Engineer: The target is 14 kDa phosphohistidine phosphatase: MCTQTRAAALMANIPEADIDPSGVFKYVLIRVHSREEGDDSEVDIVRGYGWAGYHADIYDKVSEELEKGGVLDCECLGGGRIKHDPEAKKIHVYGYSQGFGRANHAVATEKLKARFPGYEVTWANEGY

The starting minibinder is: QNHMTDEEIRALFERVKVVFKKYGSREARRFFKEFVRKLESSELKDKLYAGYRQFVREYVLPNQ

Predicted complex (target, then binder):
Amino acid sequence: MCTQTRAAALMANIPEADIDPSGVFKYVLIRVHSREEGDDSEVDIVRGYGWAGYHADIYDKVSEELEKGGVLDCECLGGGRIKHDPEAKKIHVYGYSQGFGRANHAVATEKLKARFPGYEVTWANEGY
Amino acid sequence: QNHMTDEEIRALFERVKVVFKKYGSREARRFFKEFVRKLESSELKDKLYAGYRQFVREYVLPNQ
Repeated sequence: MCTQTRAAALMANIPEADIDPSGVFKYVLIRVHSREEGDDSEVDIVRGYGWAGYHADIYDKVSEELEKGGVLDCECLGGGRIKHDPEAKKIHVYGYSQGFGRANHAVATEKLKARFPGYEVTWANEGY
Repeated sequence: QNHMTDEEIRALFERVKVVFKKYGSREARRFFKEFVRKLESSELKDKLYAGYRQFVREYVLPNQ
């Protein structure tokens, strides 16, 4: 049987959650697809950063980097905001993106729980 | 480019529609993203992504 594709191997090394260490900032949920024939591999990832003035800033930078090799393709599944309080070990996921709509915050929350064991990670659809 | 008129935006989405009809939704999305990545205004980019979401909802999904 064939081994995993190059796209699948690359996806295995993409952190499923990467966010700033503290603060309130925009985030996006991104679905990463394989472009390779017959490969239905995909992974959803969370990215949130305080440097971003708009959700599109995050999506464009992250997707451009991932797509450089020509075997991955990205789709933004929506966005919101994250409040990351490392002193209290709390993360709150909420709001929406004007451009991309509201992400499924429950999906983002599960990825953040896995990344930040011992944290209280909560979500709400309200806010912006 | 830092701004687009409504007519320019409409023209962009007509081009996106042509790509969709000819090559499918993944190629249309890629074409649109490559156009947007060249723009300098983050506010314009965000507006165009909102327009693309509407285009998908109103045109792509009904025609797949």

Analyst: All structures and binding effects here are predictions from computer-modelled interfaces, not measurements.

Engineer: Would a K33F/V36H/E43F/Y49R candidate outcompete the starting binder?

Analyst: No, it is predicted to lose badly. Binder K33 gives up salt bridges to target E67 and D73, and arginine replaces the binder's Y49 ring, which nestles against target A56, Y59, D60, G99 and F100. No reliable pose emerges, and no single substitution can be blamed. The start remains the template, meaning the best design so far.

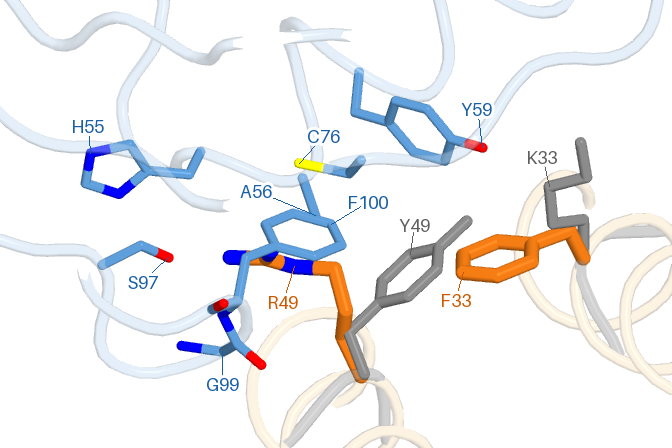
Y49R and K33F laid onto the earlier pose near target A56, Y59 and F100, with old side chains gray, new ones orange and target residues blue. Dashes in these pictures mark polar contacts in a single prediction; the description keeps to bonds found in a majority of the models.

Engineer: Is binding impaired by S42N/D46S/Y49F/R53P?

Analyst: Yes, severely, in the prediction. The candidate's placement is uncertain, but phenylalanine lacks the hydroxyl that links binder Y49 to target D60. Proline cannot reproduce binder R53's hydrogen bond to the target's F100 backbone, and may also distort the binder's third helix.

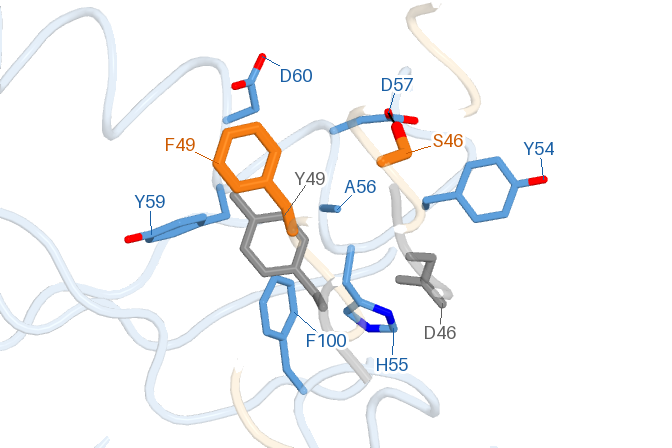
Y49F and D46S, with target Y54, Y59, D60 and F100.

Engineer: Should I expect R29E/R30K/E43Y/A50I to boost binding?

Analyst: No, expect a steep decline. Binder positions 29, 30 and 33 all lose their salt bridges to target D73. Binder I50 rests against target Q98 without the former backbone hydrogen bond to G99, and binder R53 loses its bond to target F100. The damage could come from either patch.

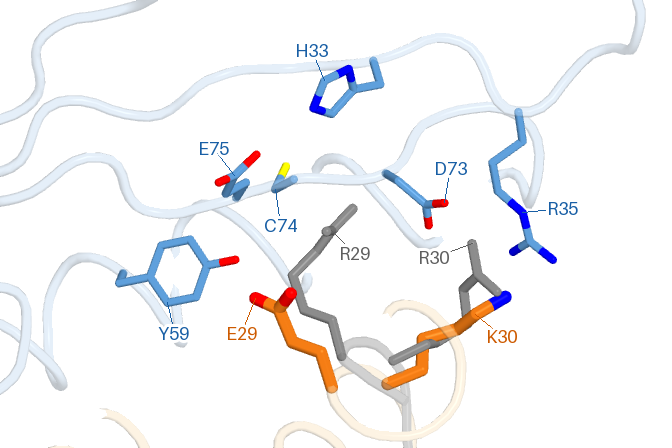
R29E and R30K, with target R35, D73, C74 and E75.

Engineer: Would R30D alone outcompete the template?

Analyst: No, it is expected to lose by a wide margin. Binder R30 pairs with target D73 while lying close to the target's positive R35. Aspartate reverses this, pairing with R35 but placing a negative charge beside D73. That suggests complementing the target's acid matters more than relieving the repulsion between arginines.

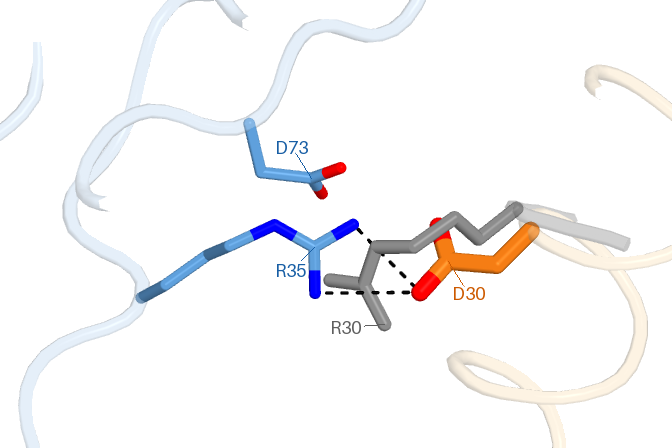
R30D, with target R35 and D73.

Engineer: Does R37N impair binding?

Analyst: Yes, predicted binding drops sharply. From the second helix, binder R37 lies along target D60 and E64, hydrogen-bonds to S63 and forms a salt bridge with E67. Asparagine only grazes target D60, and binder K33 also loses its links to target D73 and C74. This acidic target helix seems to call for a long, positive side chain.

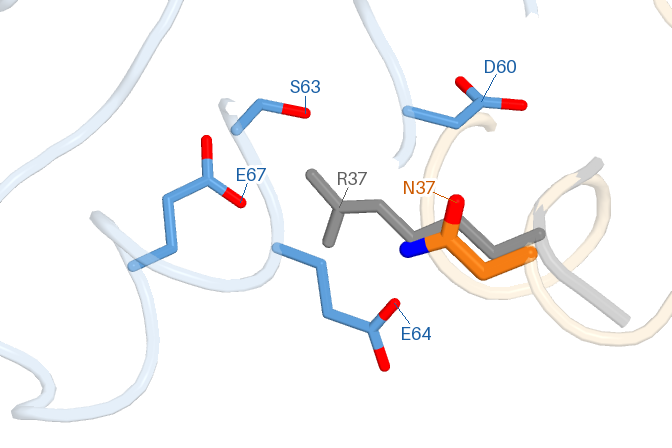
R37N, with target D60, S63, E64 and E67.

Engineer: Is a boost likely from R29L/R30M/K33E/K45L?

Analyst: No, expect much weaker binding. Every replaced residue is positive, and between them they pair with target D60, E67 and D73. Stripping those charges and adding an acid probably spoils the electrostatic match, though there is no dependable pose to show it.

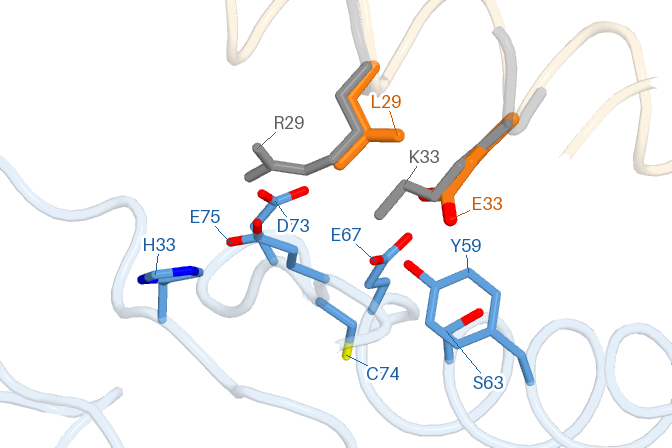
R29L and K33E laid onto the earlier pose, near target Y59, E67 and D73.

Engineer: Would the S42R candidate beat the template?

Analyst: Plausibly not; they are predicted to be evenly matched. Arginine turns serine's hydrogen bond with target D57 into a salt bridge and still leans on target Y54. Other contacts come and go, including the loss of binder E43's packing against that tyrosine, so the changes may cancel. The template keeps S42.

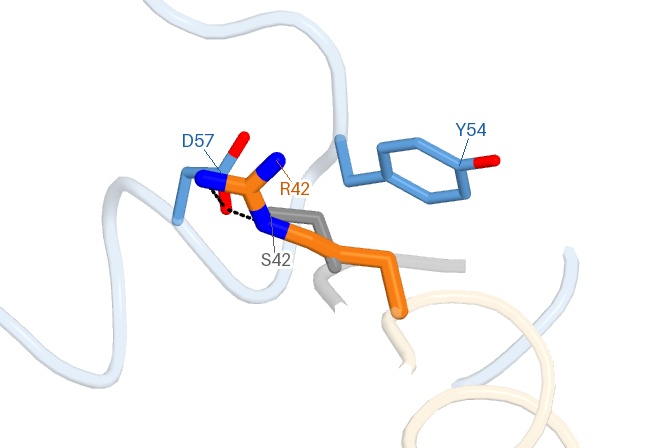
S42R, with target Y54 and D57.

Engineer: Is binding impaired by D46E?

Analyst: Not at all; it is predicted to improve. In the binder's third helix, D46 simply rests against target Y54. Glutamate keeps that contact, packs against target G99, and hydrogen-bonds to target S97 and the backbones of H55, A56 and G99. Its extra methylene apparently brings the carboxylate within reach of these partners. D46E joins the template.

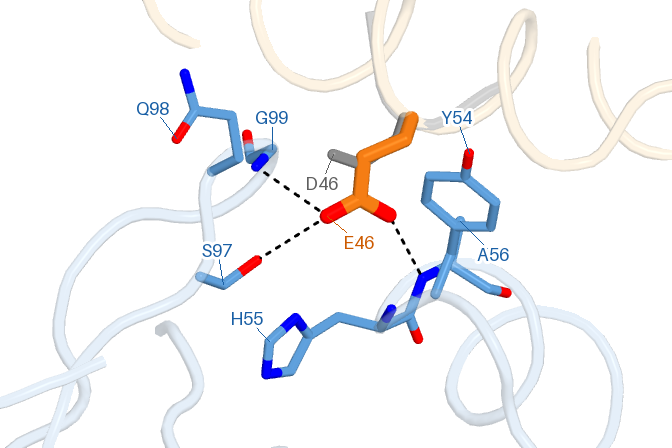
D46E, with target Y54, H55, A56, S97 and G99.

Engineer: Should I expect R26D/K33M/E46D/Y49L to strengthen binding?

Analyst: No, expect a large decline. Returning to aspartate at binder position 46 erases the new hydrogen bonds. Binder D26 puts a like charge near target D73, binder M33 keeps only its packing against target Y59, and binder L49 retains only target G99 and F100 as partners. Any of these could contribute.

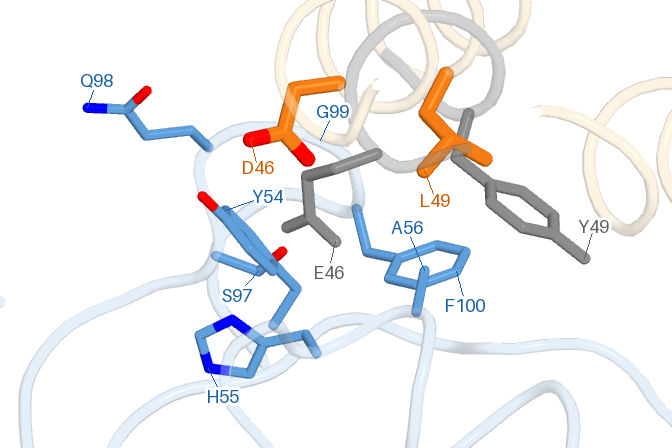
E46D and Y49L, with target H55, A56, S97, G99 and F100.

Engineer: Would R29Y/R37N/S42T/E46F outcompete the template?

Analyst: No, it is predicted to fall far behind, with no trustworthy pose. R37N is already costly alone, and phenylalanine cannot supply the side-chain hydrogen bonds of binder E46. Both are plausible causes, but their shares cannot be separated from the other substitutions.

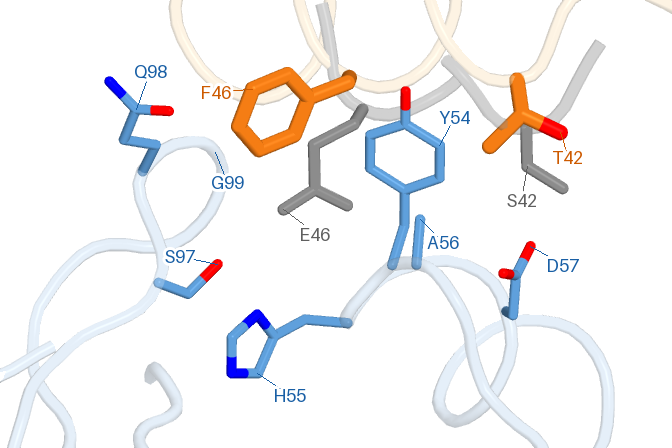
E46F and S42T, with target Y54, D57, S97 and G99.

Engineer: Does binding suffer with A11E/F20Y/K33T/A50F?

Analyst: No, modelled binding is preserved. Binder positions 11 and 20, in the first helix, make no lasting target contact, and binder F50 keeps the backbone hydrogen bond to target G99. Yet binder T33 merely brushes target Y59, giving up lysine's salt bridges. New contacts from binder R26 to target H33 and binder R37 to target S63 might compensate, but the contacts don't clearly explain this tolerance. The template is unchanged.

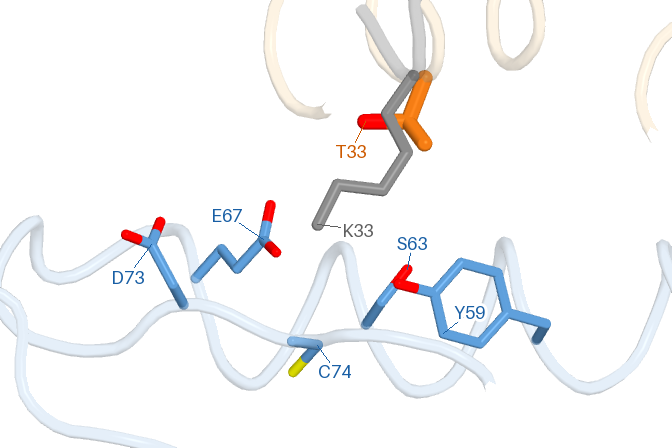
K33T, with target Y59, S63, E67, D73 and C74.

Engineer: Should K45W give binding a boost?

Analyst: No, expect a sharp fall. Binder K45 forms a salt bridge with target D60, whereas the tryptophan candidate cannot be placed with confidence. The lost charge, the added bulk or both could be responsible.

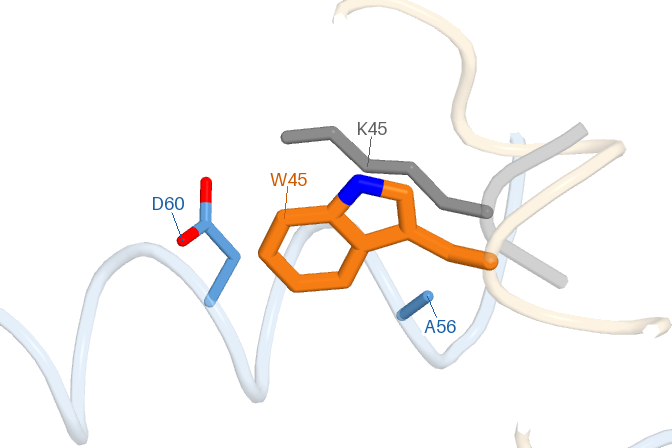
K45W, with target A56 and D60.

Engineer: Would E43R win out over the template?

Analyst: Probably not; their predicted binding is about equal. Both side chains lie against target Y54 despite their opposite charges, so this contact seems to depend little on charge. The template stays as it is.

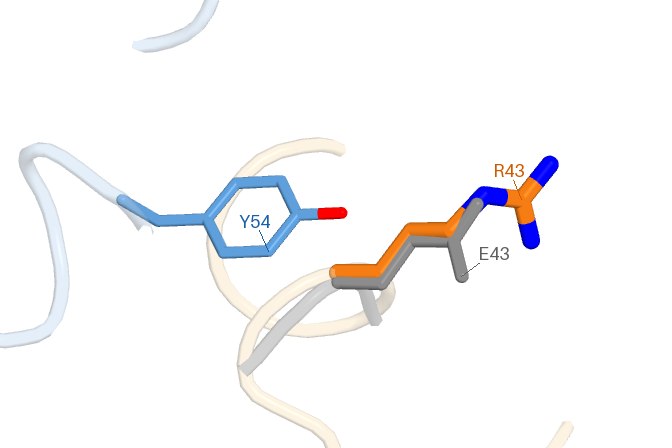
E43R, with target Y54.

Engineer: Is binding impaired by R29D/S42G/E43R/E58D?

Analyst: On the contrary, it is enhanced in the prediction. Binder D29 loses arginine's salt bridges to target D73 and E75, and binder G42 only skims target Y54, A56 and D57. Binder R43 still meets target Y54, while position 58 has no stable target contact. Binder E46 gains another hydrogen bond to target H55, but with so much lost, the contacts don't account for the improvement. All four substitutions enter the template, with none credited individually.

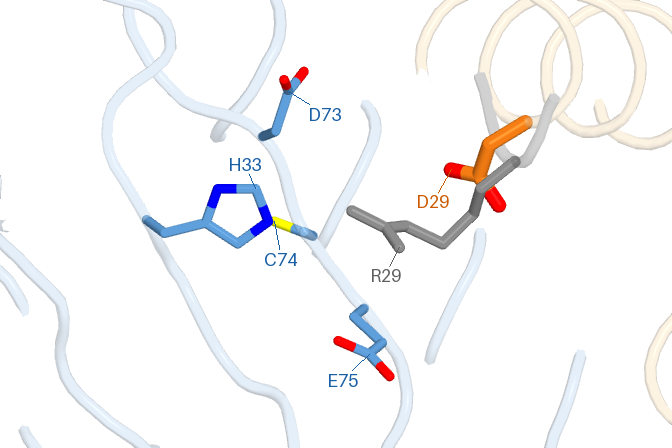
R29D, with target H33, D73, C74 and E75.

Engineer: Should I expect a boost from G51L?

Analyst: No, expect little change. Neither residue at this third-helix position engages the target steadily, which probably explains the tolerance. Neighbouring binder A50 regains its packing against target G99 without evident benefit, and the template keeps G51.

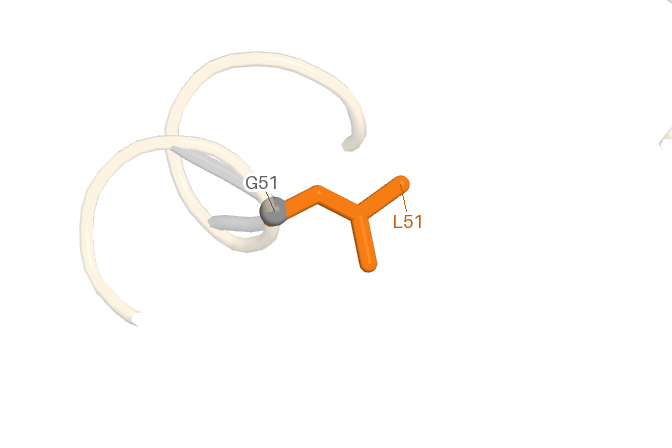
G51L, with no target residue close enough to be drawn.

Engineer: Would the E46H candidate outcompete the template?

Analyst: No, it is predicted to lose heavily. Histidine still touches target Y54 and Q98, but makes none of glutamate's hydrogen bonds to target H55, A56, S97 and G99. Together with the aspartate comparison, this suggests the site needs both a carboxylate and the length to deliver it.

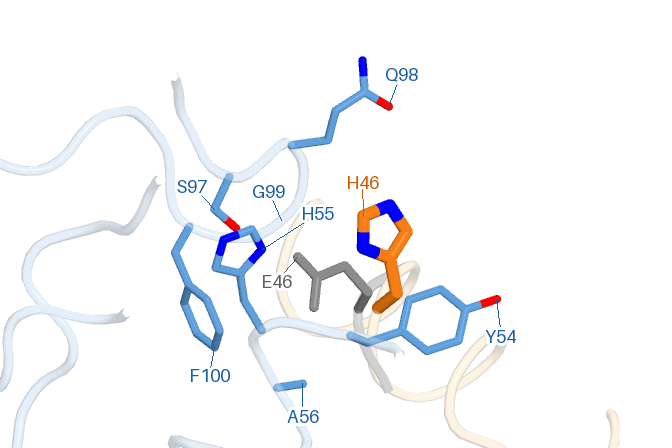
E46H, with target Y54, H55, A56, S97, Q98 and G99.

Engineer: Does R30E impair binding?

Analyst: Yes, predicted binding is weaker. Glutamate gains a salt bridge to target R35 but forfeits those binder R30 makes with target E67 and D73. As with R30D, pairing with the target's arginine seems a poor trade, so the template keeps R30.

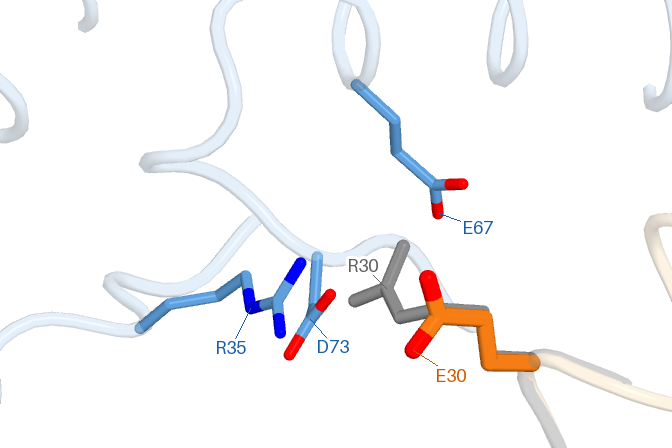
R30E, with target R35, E67 and D73.

Engineer: Which design comes out best overall?

Analyst: The one carrying R29D/S42G/E43R/D46E/E58D, which has a confidently modelled interface and is predicted to bind far better than the start: QNHMTDEEIRALFERVKVVFKKYGSREADRFFKEFVRKLESGRLKEKLYAGYRQFVRDYVLPNQ

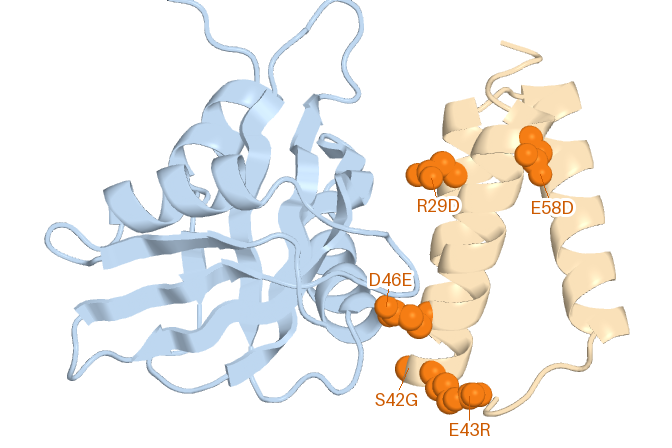
The whole final complex, with the target pale blue, the binder pale orange and side chains that differ from the start as orange spheres.

Engineer: What does this target want from a binder?

Analyst: The predictions favor glutamate at binder position 46, long enough to hydrogen-bond with target H55, A56, S97 and G99. They also favor long, positive side chains facing the target's acids: binder R30 for target E67 and D73, binder R37 for target E67, and binder K45 for target D60.

Binder Y49 supplies an aromatic ring and a hydrogen bond to target D60, while binder A50 and R53 bond to the backbone of the target's G99–F100 loop. These contacts look worth keeping, although those positions change only alongside others. Binder positions 42, 43 and 51 appear more forgiving, and 29 and 33 can give up their positive charge in some combinations.

The predictions argue against acids at binder position 30, a short neutral residue at 37, tryptophan at 45, and a shorter or aromatic side chain at 46.